User: The target is a DUF1653 domain-containing protein from Bacillaceae: MDNKKVKIYRYYKGGIYLVTGKGKQTGTNEEMVIYEDAKGNTWIEPQSTFMADIEVCGVKVPRFEHLGNFYKSN

The starting binder is an antibody Fv: VH: EVQLVQSGAEVKKPGSSVKVSCKASGYTFTSYFMHWVRQAPGQGLEWIGEIAPQRELVKYNQKFKDRATLTVDKSTSTAYMELSSLRSEDTAVYYCARSRDGPDGRALDVWGQGTLVTVSS VL: DIQMTQSPSSVSASVGDRVTITCKASQSVSNYLAWYQQKPGKSPKLLIYKVGNLQSGVPSRFSDSGSGTDFTLTISSLQPEDFATYFCQQTKYSPTTFGGGTKVEIK

Where is the site?

Advisor: It covers strand residues including Val6, Ile8, Arg10, Gly14 to Leu18, Glu36, Asp37 and Phe70 to Lys72, plus loop residues such as Lys13, Ala38, Leu67 and Ser73. Target residues have no prefix, while H: and L: mark the binder's heavy and light chains, each numbered sequentially rather than by an antibody scheme. All structures and binding changes here are computed predictions, not measurements.

User: What does H:Ala52Ile do?

Advisor: This CDR-H2 alanine has no assignable contacts, because the starting binder cannot be placed reliably. With isoleucine, the modelled interaction gets stronger. It rests against Ile8 and Phe70, probably filling a hydrophobic space that alanine leaves open. This candidate becomes the parent, the best design so far, on which further edits are made.

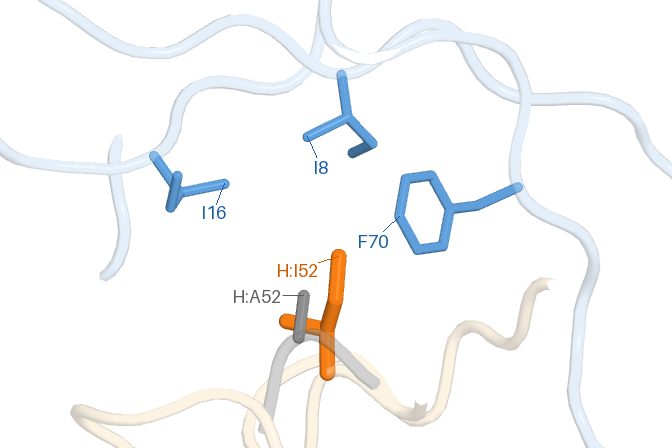
H:Ala52Ile, with the old side chain gray, the new one orange, and target Ile8, Ile16 and Phe70 blue. Only one of the repeated predictions is pictured each time, with dashes for its possible hydrogen bonds; the discussion ignores those that don't recur across predictions.

User: And H:Phe33Tyr?

Advisor: In CDR-H1, the phenylalanine touches Ile16 and Leu67. The edit weakens the modelled interaction, so the parent stays. No dependable pose emerges, though the added hydroxyl may sit poorly among nonpolar neighbours.

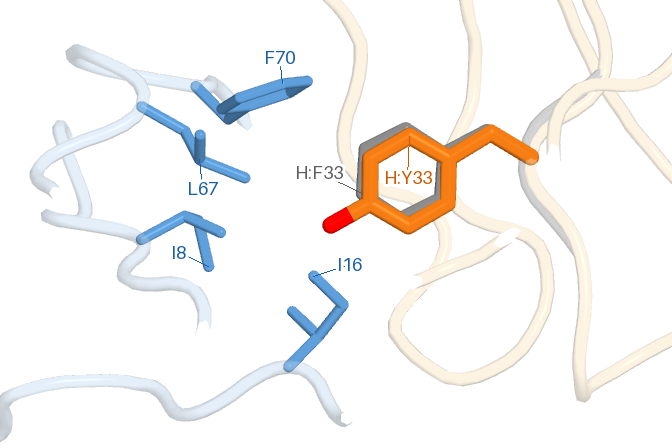
H:Phe33Tyr laid onto the parent's pose, with target Ile8, Ile16, Leu67 and Phe70.

User: What about H:Ile52Tyr with H:Asp104Arg?

Advisor: The isoleucine contacts Ile8 and Phe70, while the CDR-H3 aspartate has no consistent partner. The modelled interaction is about the same, and neither edit is kept. Tyrosine meets Ile16 instead, arginine grazes Glu65, H:Phe33 gains Phe70 and H:Leu57 gains Leu18. The packing seems to rearrange without net benefit.

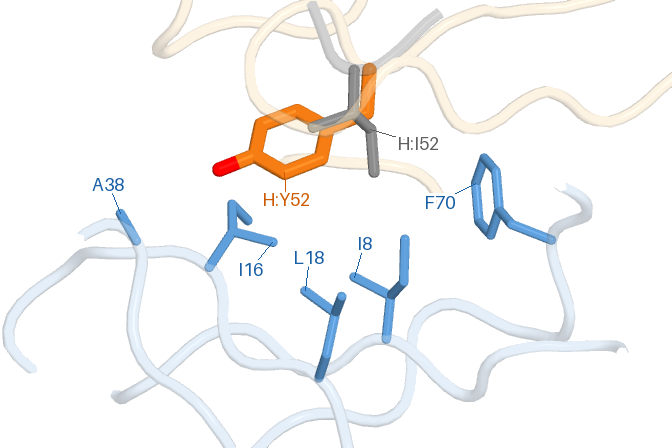
H:Ile52Tyr, with target Ile8, Ile16, Leu18, Ala38 and Phe70.

User: H:Asp104Tyr on its own?

Advisor: The aspartate makes no lasting contact, and replacing it leaves the modelled interaction essentially unchanged. Tyrosine finds no partner either, suggesting a peripheral position. The parent stands.

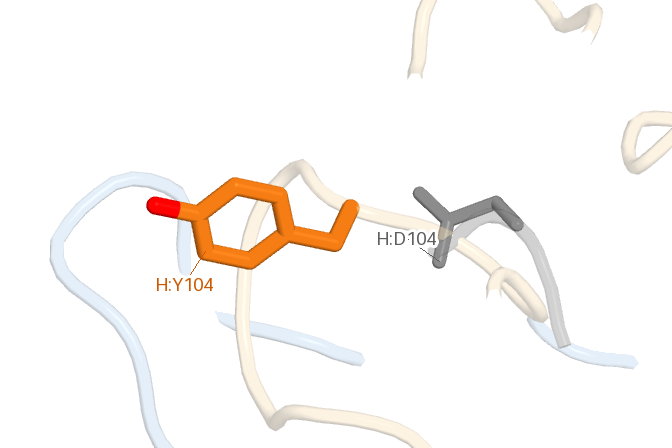
H:Asp104Tyr, with the parent laid onto the new pose and no target residue close enough to draw.

User: How does H:Arg55Met fare?

Advisor: This CDR-H2 arginine lies against Leu18, forms a salt bridge with Glu36 and hydrogen-bonds to the Asp37 backbone. The modelled interaction holds level. Methionine touches Ile16, Leu18 and Ala38, so nonpolar packing may offset the lost polar bonds. The edit is not carried forward.

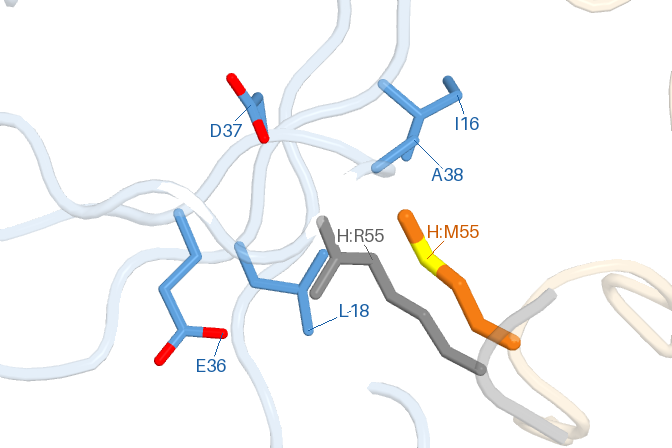
H:Arg55Met, with target Ile16, Leu18, Glu36, Asp37 and Ala38.

User: And H:Phe33Trp?

Advisor: Phenylalanine sits against Ile16 and Leu67. There is little change in the modelled interaction, and the parent stays. Tryptophan keeps Leu67 and swaps Ile16 for Phe70, apparently an even hydrophobic trade.

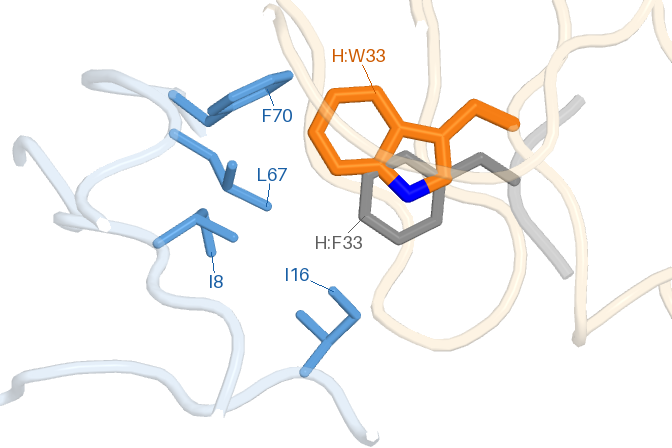
H:Phe33Trp, with target Ile8, Ile16, Leu67 and Phe70.

User: What happens with H:Lys59Val?

Advisor: The CDR-H2 lysine hydrogen-bonds to the Leu67 backbone and leans on Phe70. The modelled interaction gets weaker, so lysine remains. The candidate cannot be placed with confidence, plausibly because valine has neither the reach nor a side-chain hydrogen-bond donor.

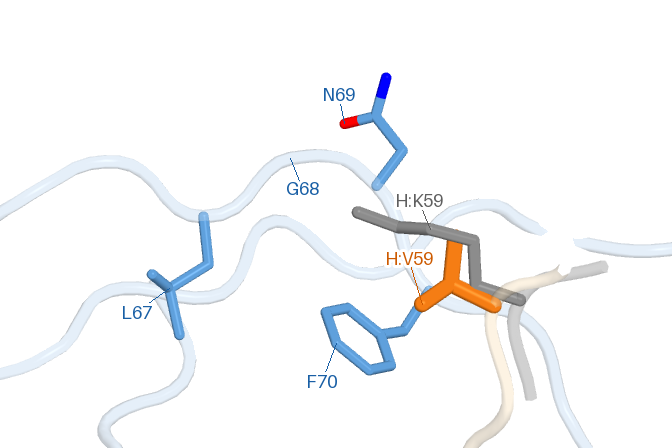
H:Lys59Val, with target Leu67, Gly68, Asn69 and Phe70.

User: What about H:Arg55Trp with H:Asp101Phe?

Advisor: The arginine engages Leu18, Glu36 and Asp37, while the CDR-H3 aspartate only brushes Arg10, Gly15 and Ile16. Together the edits strengthen the modelled interaction, giving a new parent.

Tryptophan lies among Ile8, Ile16, Tyr17, Leu18, Glu36, Asp37 and Ala38, hydrogen-bonds to Glu36 and makes a backbone hydrogen bond with Lys72. Phenylalanine covers Gly15 and Ile16. Elsewhere, H:Ile52 gains Ile16, H:Phe33 loses Leu67, and H:Arg106 comes near the similarly charged Arg10. Both rings probably bury nonpolar surface, but their contributions cannot be separated.

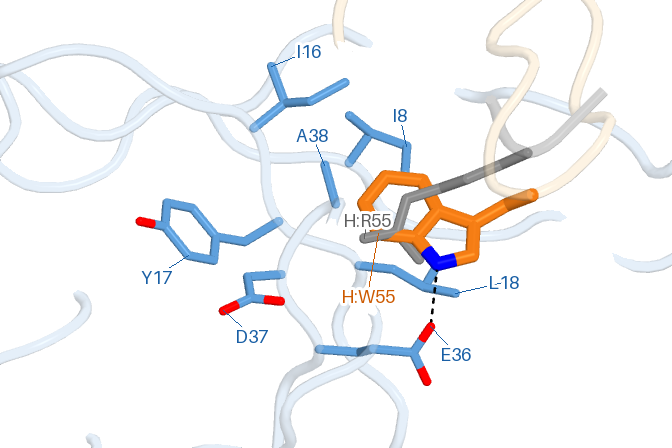
H:Arg55Trp, with target Ile8, Ile16, Tyr17, Leu18, Glu36, Asp37 and Ala38.

User: And H:Glu50Ala?

Advisor: This CDR-H2 glutamate rests against Phe70. The modelled interaction comes out weaker, and the edit is dropped. Alanine has no stable target contact and is likely too short to support that ring.

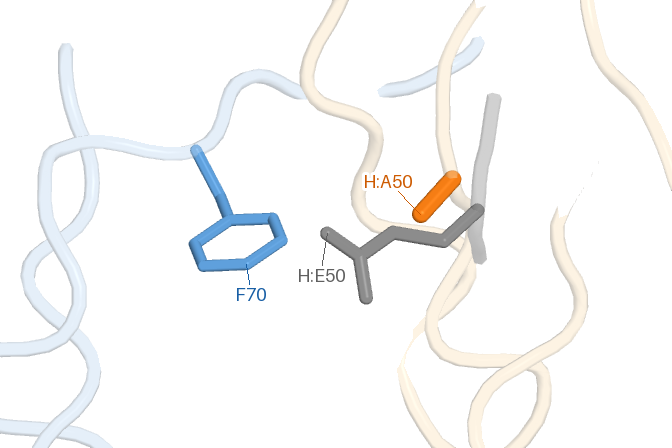
H:Glu50Ala, with target Phe70.

User: What does H:Gly105His do?

Advisor: The CDR-H3 glycine has no regular contact with the target. With histidine, the modelled interaction is much as before. It hydrogen-bonds to Arg10 and touches Leu67, gains perhaps cancelled by the cost of shedding water or altering the loop. The parent keeps glycine.

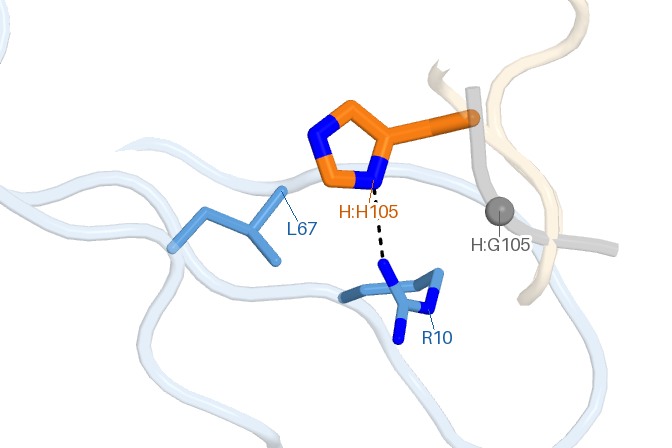
H:Gly105His, with target Arg10 and Leu67.

User: How about H:Ile51Arg?

Advisor: This CDR-H2 isoleucine just grazes Ser73. The modelled interaction gets far weaker, and the parent stays. Arginine hydrogen-bonds to Ser73, but H:Trp55 loses its bonds to Glu36 and Lys72, and framework H:Leu70 loses its backbone bond to Ser73. The isoleucine may support the loop's shape, which a long, charged replacement could disturb.

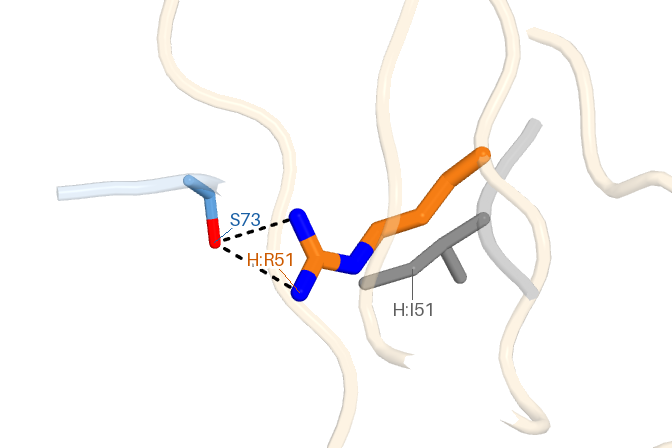
H:Ile51Arg, with target Ser73.

User: And H:Arg100Asp?

Advisor: The CDR-H3 arginine has no persistent target partner. The edit makes the modelled interaction stronger and joins the parent. Aspartate has no such partner either, but H:Phe101 gains a backbone-to-backbone hydrogen bond with Gly15, and H:Pro103 meets Lys13. The effect looks indirect, perhaps through loop shape or less positive charge near Arg10 and Lys13.

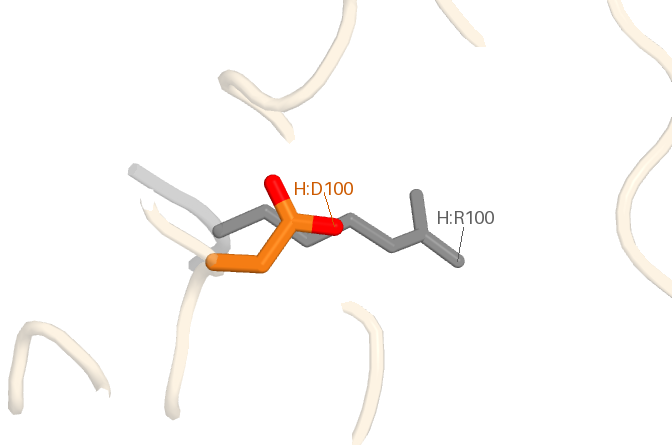
H:Arg100Asp, with no target residue close enough to draw.

User: What about H:Phe101Asn with H:Arg106Asp?

Advisor: Phenylalanine covers Gly15 and Ile16 and shares a backbone bond with Gly15, while the CDR-H3 arginine sits near Arg10. This pair weakens the modelled interaction and is set aside. Asparagine retains the backbone bond but loses the packing, and aspartate forms a salt bridge with Arg10. Losing the ring may outweigh the charge pairing, though neither edit is tested alone.

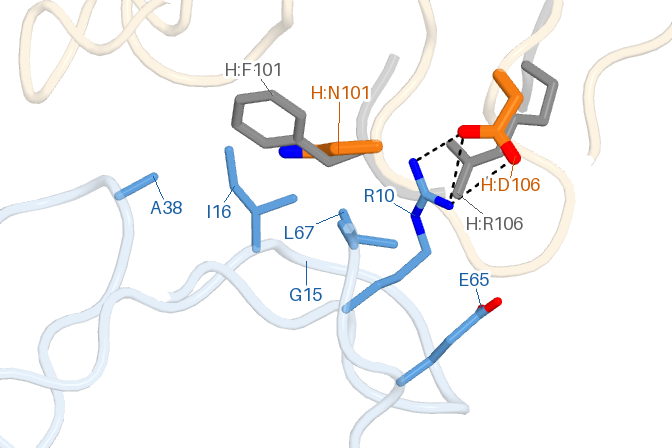
H:Phe101Asn and H:Arg106Asp, with target Arg10, Gly15, Ile16, Ala38, Glu65 and Leu67.

User: How does H:Leu57Ile fare?

Advisor: This CDR-H2 leucine contacts Val6, Ile8, Phe70 and Lys72. The modelled interaction hardly moves, so the parent is unchanged. Isoleucine keeps those neighbours and adds Tyr71, apparently fitting about equally well.

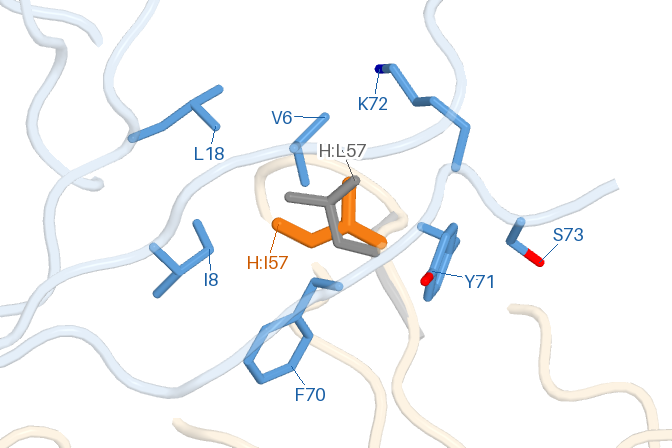
H:Leu57Ile, with target Val6, Ile8, Leu18, Phe70, Tyr71, Lys72 and Ser73.

User: And H:Leu57Val?

Advisor: The same leucine, against Val6, Ile8, Phe70 and Lys72, is replaced. Here the modelled interaction gets stronger, and the candidate becomes the parent. Valine touches the same residues as isoleucine, including Tyr71, so contacts do not explain the difference. Its smaller size may allow an easier fit.

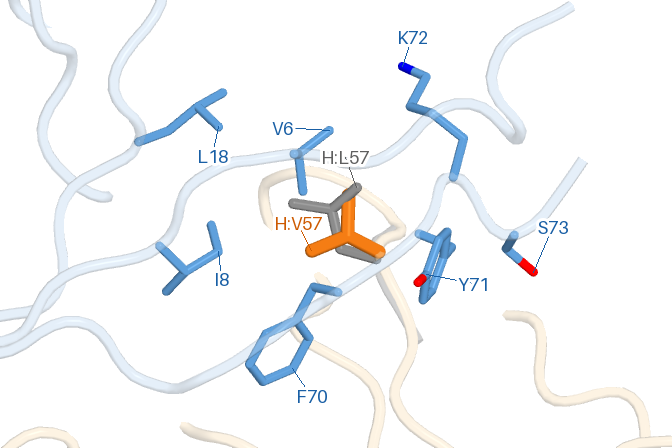
H:Leu57Val, with target Val6, Ile8, Leu18, Phe70, Tyr71, Lys72 and Ser73.

User: What about H:Val58Ala with L:Tyr93His?

Advisor: The CDR-H2 valine pairs its backbone with that of Tyr71 and touches Ser73, while the CDR-L3 tyrosine makes no sustained contact. The modelled interaction stays about level, and neither edit is adopted. Alanine loses Ser73 but keeps the backbone bond, histidine finds no partner, and H:Lys59 gains Asn69. The backbone probably matters more than the side chain at H:58.

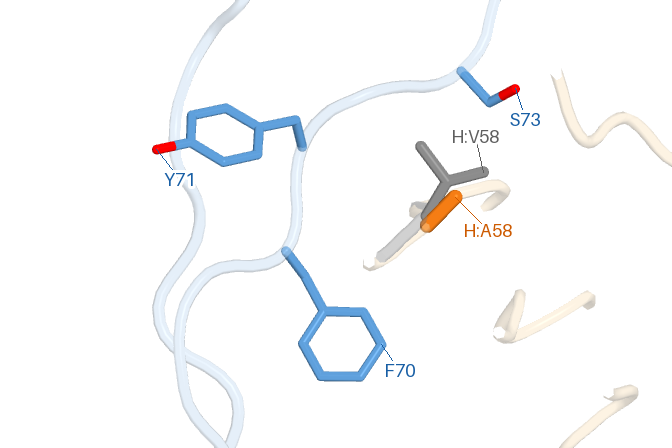
H:Val58Ala, with target Phe70, Tyr71 and Ser73.

User: Which design is best overall?

Advisor: The one carrying H:Ala52Ile, H:Arg55Trp, H:Leu57Val, H:Arg100Asp and H:Asp101Phe. Its modelled interaction is far stronger than the starting binder's, and its interface is confidently predicted.

Its sequence is: VH: EVQLVQSGAEVKKPGSSVKVSCKASGYTFTSYFMHWVRQAPGQGLEWIGEIIPQWEVVKYNQKFKDRATLTVDKSTSTAYMELSSLRSEDTAVYYCARSDFGPDGRALDVWGQGTLVTVSS VL: DIQMTQSPSSVSASVGDRVTITCKASQSVSNYLAWYQQKPGKSPKLLIYKVGNLQSGVPSRFSDSGSGTDFTLTISSLQPEDFATYFCQQTKYSPTTFGGGTKVEIK

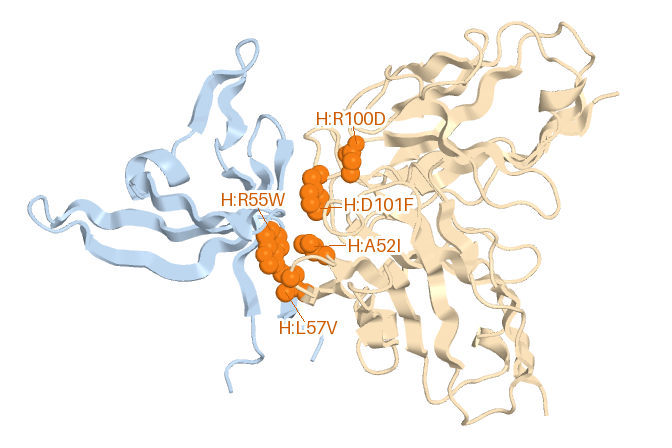
The whole final complex, with the target pale blue, the binder pale orange and side chains that differ from the start as orange spheres.

User: What does this target want from a binder?

Advisor: The predictions favor hydrophobic coverage of Ile8, Ile16 and Phe70, mostly from CDR-H2. That means isoleucine at H:52, compact valine at H:57, and tryptophan at H:55, which also hydrogen-bonds to Glu36. The tryptophan is favored together with phenylalanine at H:101, over Gly15 and Ile16. Around them, H:Glu50 and H:Lys59 reach Phe70, H:33 accepts phenylalanine or tryptophan, and H:100 does better with aspartate than arginine. Backbone hydrogen bonds join H:Glu56 to Ser73, H:Val58 to Tyr71 and H:Phe101 to Gly15.

The predictions disfavor arginine at H:51 most of all, and also tyrosine at H:33, alanine at H:50, valine at H:59, and giving up the H:101 ring while adding a salt bridge at H:106. A new polar contact alone does not ensure a stronger modelled interaction.